Q: What is the target?

A: It is a pathway-specific transcriptional activator of the SARP family, from Actinomycetes. The site is a mostly helical surface with a few adjoining loops.

Q: The binder is a 123-residue nanobody, and these are the sequences.

Target: MLASLLFRANQVVSVDQLVTEIWGDDPPRRAVDGIYVYVSQLRKFLGRFGQESSPITTRSPGYVLHVGPGALDVHAFQRLMDKGRVCMRMQRYEEASTSFQSALSLWRGPVLGEMRGGPIISRYSTWLEEARLECLEAVVSTGIALGRHQELVGLLRMLIAEHPLHEEFYRQLMITLYQRGRRADALRVYNDARETLNRELGLEPNRGLQELQRSILVGDGELAS

Starting nanobody: DVQLVESGGGLVQPGGSLRLSCAASGRTFQKNISGWFRQAPGKEREFIGAITVKGANPYYALSEKGRFTISRDNSKNTLYLQMNSLRPEDTAVYYCAAVAWDGISWDSLLFYWGQGTLVTVSS

In silico complex, binder last:
């Protein structure tokens, strides 16, 4: 329920939408009463963070979650990401890195979510995952542009361990290793990616990763960060 | 915010085994991806492997041929590296590391490092 209200923060989310989000197409006969209980429980839980007023207000035909201090600020995150992207296009890599790192620091840990199966919760959870990965990719890209290769090798190895099917981290690691003159190690990373993708998904690496591997094999390709 | 202390290094004969420990204080391993690196004399720091936040699926560098096992004990807030069939080329300073998601800086560590523990494999 909390994620459903967060996705539509400052908007009325109807009781019918909340029923669908929690139970999908198979709600219990007393689903509306269940919504009332969940709202009561959320108000008690959230009162530990705000105190002055309930962040959830009743607005027919449902409820509104008001975004406050200490919650994930999606607008601040998007603004910092947009600023970082502008700085990247202008080749202001230190400023870009600061903006992306500030965006990443807005992550406060796991969202209070226990239920999966509603369209709003699922979409919000997917958006969060993709946004975090995009932010991490952006931080790494600034590090490549700033020549932070030694720090990046360690970081990218750790990111690949958590996200072994995320091809962009392999590509970034290959670039980082190649720029340090570690051509053989960059080619081993490609082979690791290929073996992992084939084993887990039955897939070959995407075109971008394959083109990078070819450029490294030729030994004279220019690599963009 | 996180302090990491490695222990369990020392002198071991070829073919021997050693278990390294990394004790954490502050934030716990259960909320951070963590792993092991090593640095042999005159070489760059090399990734060995990492363990995810939940500890279910360790990931190892392909150069590792199943001689090393990473595990975590969340009740002791400790990361382990079990090393078997040790060879002279495994001689290195071994480091543990953890990634913190609430602060990344290029002027400090992208993640937290321990001070290292020396492993010497020699007759």
């Amino acid at each position: 329920m909390l994620a459903s209200l967060l996705f539509r923060a400052n908007q009325v989310v109807s009781v019918d939408q909340l029923v669908t989000e929690i139970w999908g197409d198979d709600p219990p006969r007393r689903a509306v009463d269940g919504i009332y209980v969940y709202v009561s429980q959320l108000r008690k839980f959230l009162g530990r963070f705000g105190q002055e007023s309930s962040p959830i207000t009743t607005r027919s035909p449902g409820y509104v979650l008001h975004v406050g201090p200490g919650a994930l600020d999606v607008h601040a995150f998007q603004r910092l990401m947009d600023k970082g992207r502008v700085c990247m296009r202008m080749q202001r890599y230190e400023e870009a890195s600061t903006s992306f790192q500030s965006a990443l620091s807005l992550w406060r840990g796991p969202v209070l979510g226990e239920m999966r199966g509603g369209p709003i919760i699922s979409r919000y959870s997917t958006w969060l995952e993709e946004a975090r990965l995009e932010c991490l990719e952006a931080v790494v890209s600034t590090g490549i542009a700033l020549g932070r290769h030694q720090e990046l090798v360690g970081l990218l190895r750790m990111l690949i361990a958590e996200h072994p099917l995320h091809e962009e981290f392999y590509r970034q690691l290959m670039i980082t290793l190649y720029q340090r003159g570690r051509r053989a190690d960059a080619l081993r990373v490609y082979n690791d990616a290929r073996e992992t993708l084939n084993r887990e998904l039955g897939l070959e690496p995407n075109r971008g990763l394959q083109e990078l591997q070819r450029s490294i094999l030729v030994g004279d390709g220019e690599l963009a960060s | 915010d996180v302090q990491l202390v490695e222990s369990g290094g020392g002198l071991v004969q070829p073919g021997g085994s050693l278990r390294l420990s990394c004790a954490a204080s502050g934030r716990t391993f259960q909320k951070n991806i963590s792993g092991w690196f090593r640095q042999a004399p005159g070489k760059e720091r090399e990734f060995i492997g990492a363990i995810t936040v939940k500890g279910a699926n360790p990931y190892y560098a392909l150069s590792e041929k199943g001689r090393f096992t990473i595990s975590r004990d969340n009740s002791k807030n400790t990361l382990y590296l079990q090393m078997n069939s040790l060879r002279p080329e495994d001689t290195a300073v071994y480091y543990c590391a953890a990634v913190a998601w609430d602060g990344i800086s290029w002027d400090s560590l992208l993640f937290y490092w321990g001070q290292g523990t020396l492993v010497t494999v020699s007759s």

How should I read the comparisons?

A: Every structure and effect on binding is a model's prediction, with no assay behind it. Each mutant is made from, and compared with, the best design so far, called the template. Numbering runs sequentially along each chain and follows no antibody scheme.

Q: Does the Ser34→Trp mutant retain less affinity for the target than the starting template?

A: No, it is predicted to hold far more, and becomes the template. Serine and tryptophan alike only graze target Met158 from this CDR1 position. New contacts appear elsewhere: binder Lys54 forms a salt bridge with target Glu129, while binder Glu44 and Tyr59 settle against target Arg182 and Pro164, respectively. The large ring may therefore act indirectly, by adjusting how the nanobody sits.

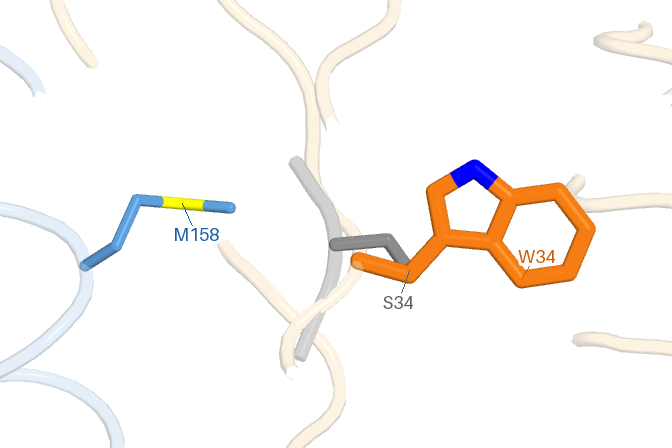
Ser34→Trp beside target Met158, with the old side chain gray, the new one orange and the target blue. Dashes in these pictures mark polar contacts in a single prediction; the text goes by what most predictions agree on, which may be fewer bonds.

Q: What do Ala97→Leu and Trp101→Tyr, both in CDR3, do to affinity?

A: They sharply reduce predicted affinity, so the template stays. Binder Ala97 lightly touches target Met158, and binder Trp101 lies against a hydrophobic patch of target Leu104, Leu136, Val139 and Leu155. The mutant cannot be placed reliably on the target. Crowding by leucine or poorer coverage by tyrosine could be responsible.

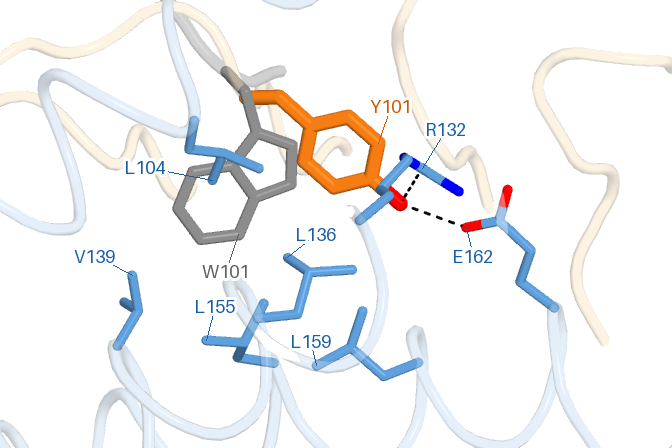
Trp101→Tyr among target residues including Leu104, Leu136, Val139 and Leu155.

Q: True or false: Ile33→Leu in CDR1 would boost affinity.

A: False; predicted affinity drops steeply, and isoleucine stays. It rests against target Met158, Leu159 and Glu162, whereas leucine misses Leu159. Binder Phe37 also loses target Gly154, and binder Lys54 loses its salt bridge. The two side chains are equal in size, so shape probably matters: isoleucine branches closer to the backbone.

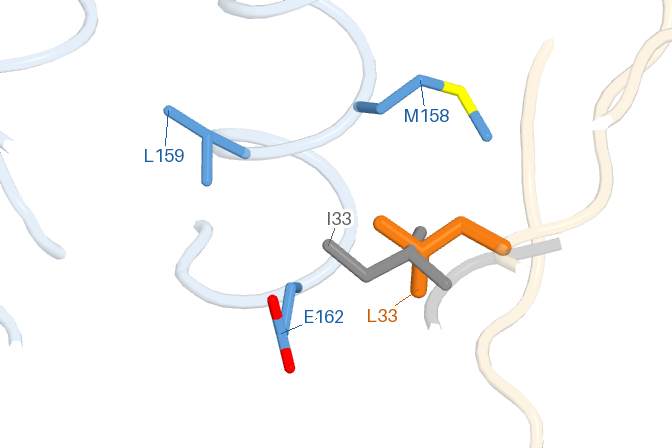
Ile33→Leu with target Met158, Leu159 and Glu162.

Q: Does the nanobody bind better with Val99→Asn and Trp101→Arg in CDR3?

A: No, it is predicted to bind worse, and neither is kept. Valine covers target Leu155 and Met158, while asparagine finds no lasting partner. Arginine gives up tryptophan's hydrophobic patch and brings a positive charge near target Arg132. Lost packing and repulsion are both plausible causes.

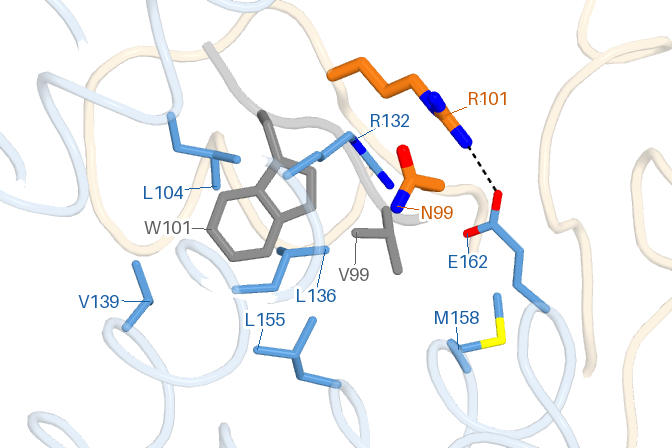
Val99→Asn and Trp101→Arg with target residues including Arg132, Leu155 and Met158.

Q: Does the Val53→Thr mutant retain less affinity than the template?

A: No, it holds more in the prediction, and becomes the template. In CDR2, valine only brushes target Glu162. Threonine nestles against that residue and makes hydrogen bonds to it, one involving backbone. Swapping a methyl for a hydroxyl preserves the shape while apparently giving the carboxylate a suitable partner.

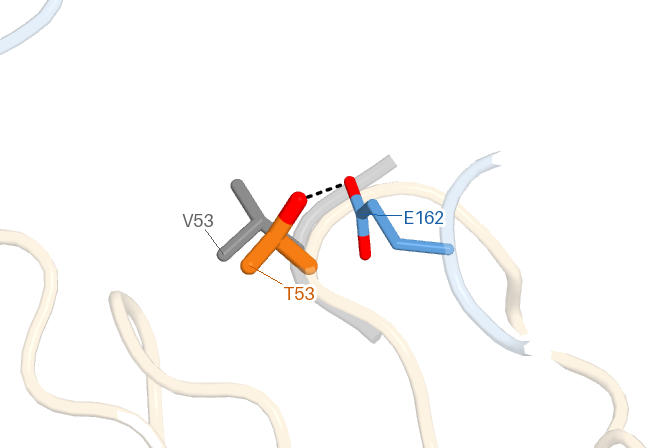
Val53→Thr beside target Glu162.

Q: What do Ile33→Thr and Phe111→His do to affinity?

A: They leave predicted affinity about level, and the template stands. Threonine keeps the contact with target Met158 and hydrogen-bonds to target Glu162. In CDR3, phenylalanine covers target Gly154, Leu155 and Met158, but histidine makes no consistent contact. A gain may offset a loss, or both changes may matter little.

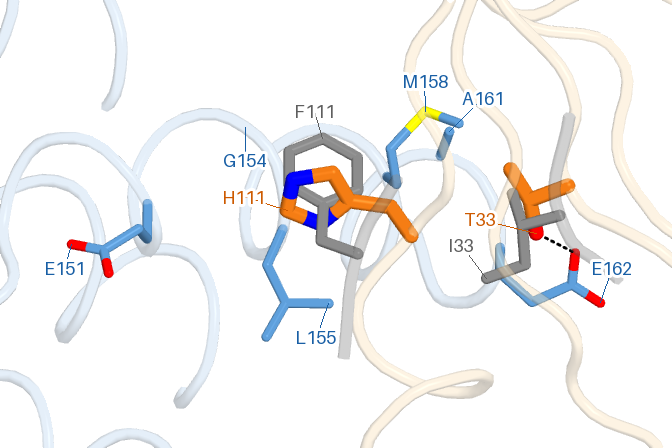
Ile33→Thr and Phe111→His with target residues including Gly154, Leu155, Met158 and Glu162.

Q: True or false: Thr53→Asn with Ile104→Leu would boost affinity.

A: False; computed affinity goes down, and both are dropped. Asparagine loses threonine's hydrogen bonds and packing with target Glu162, and neighbouring binder Thr52 leaves target Ala161. In CDR3, isoleucine's contact with target Leu104 gives way to a faint touch on target Gln101. The lost hydrogen bonds are a likely cause, though neither change appears alone.

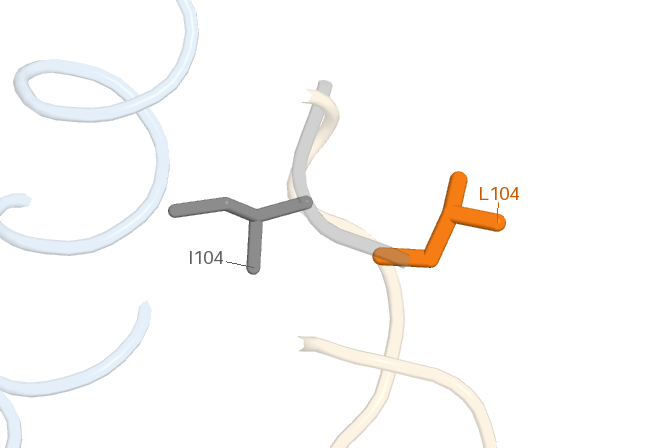
Ile104→Leu, with the old binder laid onto the new pose and no target residue near enough to draw.

Q: Does the nanobody bind better with Ser108→Pro and Leu109→Lys?

A: Yes, it is modelled to bind better, and both enter the template. Neither CDR3 position holds a steady contact with the target, before or after. Elsewhere, binder Ala50 now meets target Met158, and binder Trp113 meets target Gly154. Proline may stiffen the loop and lysine may suit an exposed position, but the credit belongs to the pair.

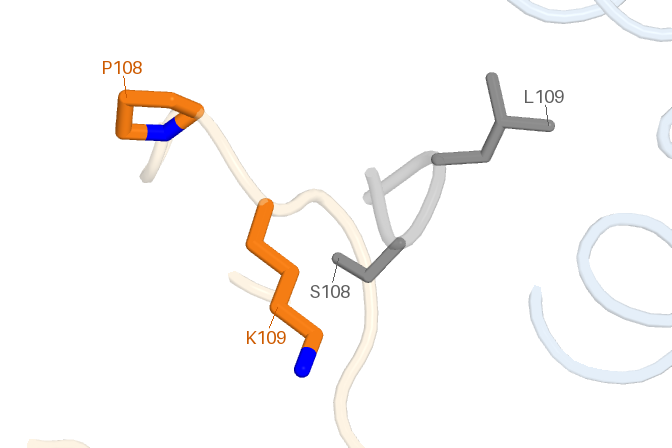
Ser108→Pro and Leu109→Lys, with the old binder overlaid on the new pose and no target residue in range.

Q: Does the Ala97→Ile mutant retain less affinity than the template?

A: Yes, it is predicted to retain far less, so alanine stays. Isoleucine presses on target Met158, which alanine only skims, and binder Trp101 gains target Leu159. However, binder Phe111 loses target Met158 and binder Trp113 loses target Gly154. The added bulk seems to displace more useful aromatic contacts.

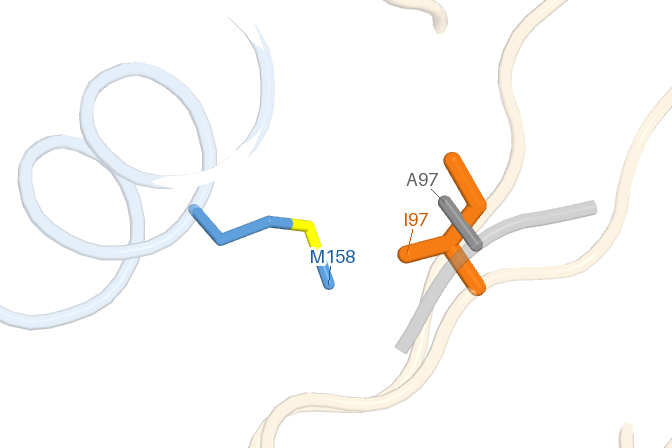
Ala97→Ile beside target Met158.

Q: What does Ile104→Phe do to affinity?

A: It leaves expected affinity much the same, and the template is unchanged. Isoleucine lies against target Gly109 in this template, while phenylalanine has no stable partner. Binder Leu110 picks up target Leu155. This suggests that isoleucine's contact is minor or easily replaced.

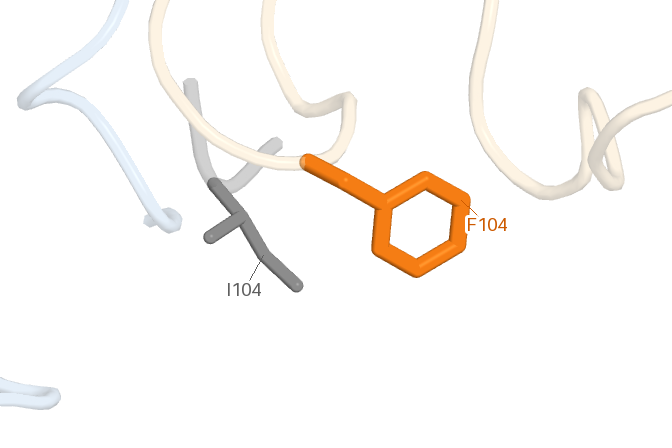
Ile104→Phe, with the old binder laid onto the new pose and no target residue close enough to show.

Q: True or false: Ile33→Thr with Ile104→Gly would boost affinity.

A: False; predicted affinity stays roughly level, and neither is carried forward. Threonine again touches target Met158 and hydrogen-bonds to target Glu162, while glycine loses target Gly109. Binder Trp101 gains target Leu159 and Glu162, binder Leu110 gains target Leu136, and binder Lys54 stops packing against target Glu162. Threonine branches like isoleucine, which may explain why it seems tolerated at position 33 when leucine is not.

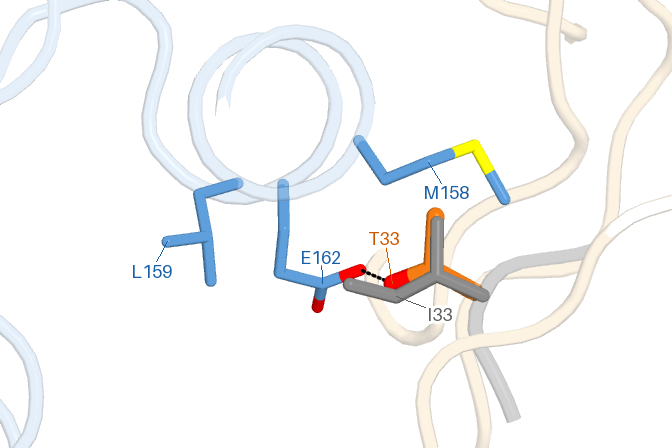
Ile33→Thr with target Met158, Leu159 and Glu162.

Q: Does the nanobody bind better with Tyr59→Trp in CDR2 and Val99→Trp in CDR3?

A: No, predicted binding is far worse, and the template stays. Binder Trp59 keeps target Ala161 and adds Pro164 and Thr196. Binder Trp99 keeps target Leu155 but trades Met158 for Leu136 and Leu159. Meanwhile binder Ala50, Trp101 and Trp113 lose target Met158, Arg132 and Gly154, respectively. One or both larger rings may reach farther at the expense of the surrounding fit.

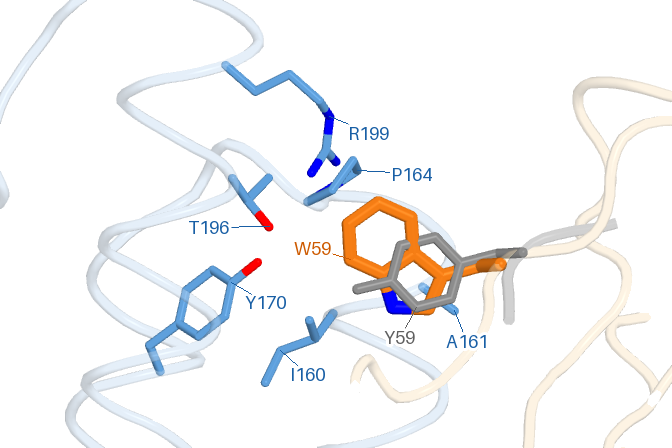
Tyr59→Trp with target residues including Ala161, Pro164 and Thr196.

Q: Does the Gly35→Met mutant retain less affinity than the template?

A: Yes, far less by prediction, so glycine stays. This CDR1 glycine just reaches target Met158, and with methionine no dependable arrangement of the complex emerges. There may be no room for a long side chain, although there are no new contacts to confirm that.

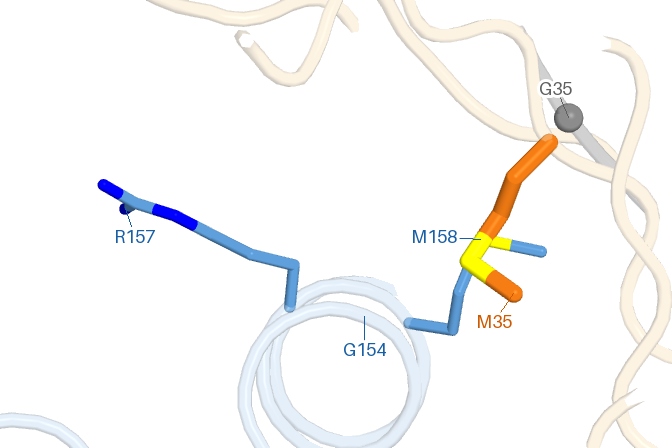
Gly35→Met, laid onto the template's pose, with target Gly154, Arg157 and Met158.

Q: What do Tyr59→Phe and Ala97→Asp do to affinity?

A: They greatly reduce computed affinity, and neither is kept. In the template, tyrosine leans on target Ala161 and alanine grazes target Met158; the mutant's placement is uncertain. Burying a charge near methionine seems costlier than removing a hydroxyl, and would fit the other losses at binder position 97, but the two effects cannot be separated.

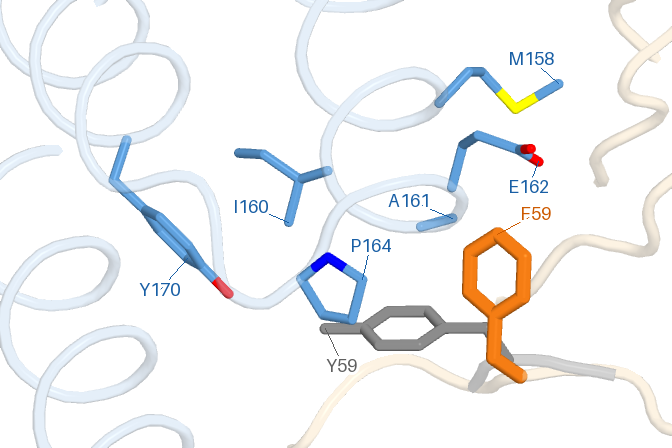
Tyr59→Phe, laid onto the template's pose, with target residues including Ile160, Ala161 and Pro164.

Q: Which design ranks best overall?

A: The one carrying Ser34→Trp, Val53→Thr, Ser108→Pro and Leu109→Lys. It is predicted to bind far better than the start, with a confidently modelled interface.

Its sequence is: DVQLVESGGGLVQPGGSLRLSCAASGRTFQKNIWGWFRQAPGKEREFIGAITTKGANPYYALSEKGRFTISRDNSKNTLYLQMNSLRPEDTAVYYCAAVAWDGISWDPKLFYWGQGTLVTVSS

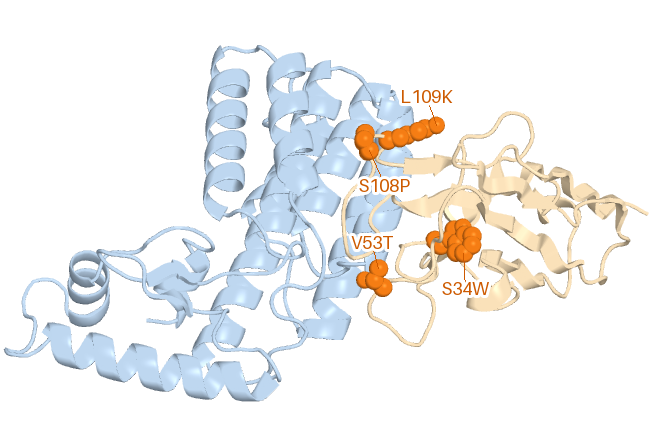
The whole final complex, with the target pale blue, the binder pale orange and side chains that differ from the start as orange spheres.

Q: What does this target want from a binder?

A: The predictions favor close-fitting nonpolar cover over target Gly154, Leu155 and Met158, supplied by binder Ile33, Phe37, Ala50, Val99, Phe111 and Trp113. Beside that patch, they favor a small hydrogen-bonding partner for target Glu162, namely threonine at binder position 53. Farther out, binder Trp101 lies against target Trp107 and Arg132, binder Trp106 covers target Leu104 and Leu136, and binder Glu44 forms a salt bridge with target Arg182.

They also favor binder Trp34 and the Pro108 and Lys109 pair, despite little direct contact. Binder position 33 appears to prefer branching next to the backbone, while position 104 looks permissive.

The predictions argue against enlarging binder Gly35 or Ala97, and against leucine at 33. Less certainly, because those changes come in pairs, they discourage charge at binder positions 97 and 101, asparagine at 53, and polar or bulky replacements at 99. Around target Met158, they favor preserving the neighbours' fit over giving one side chain more to touch.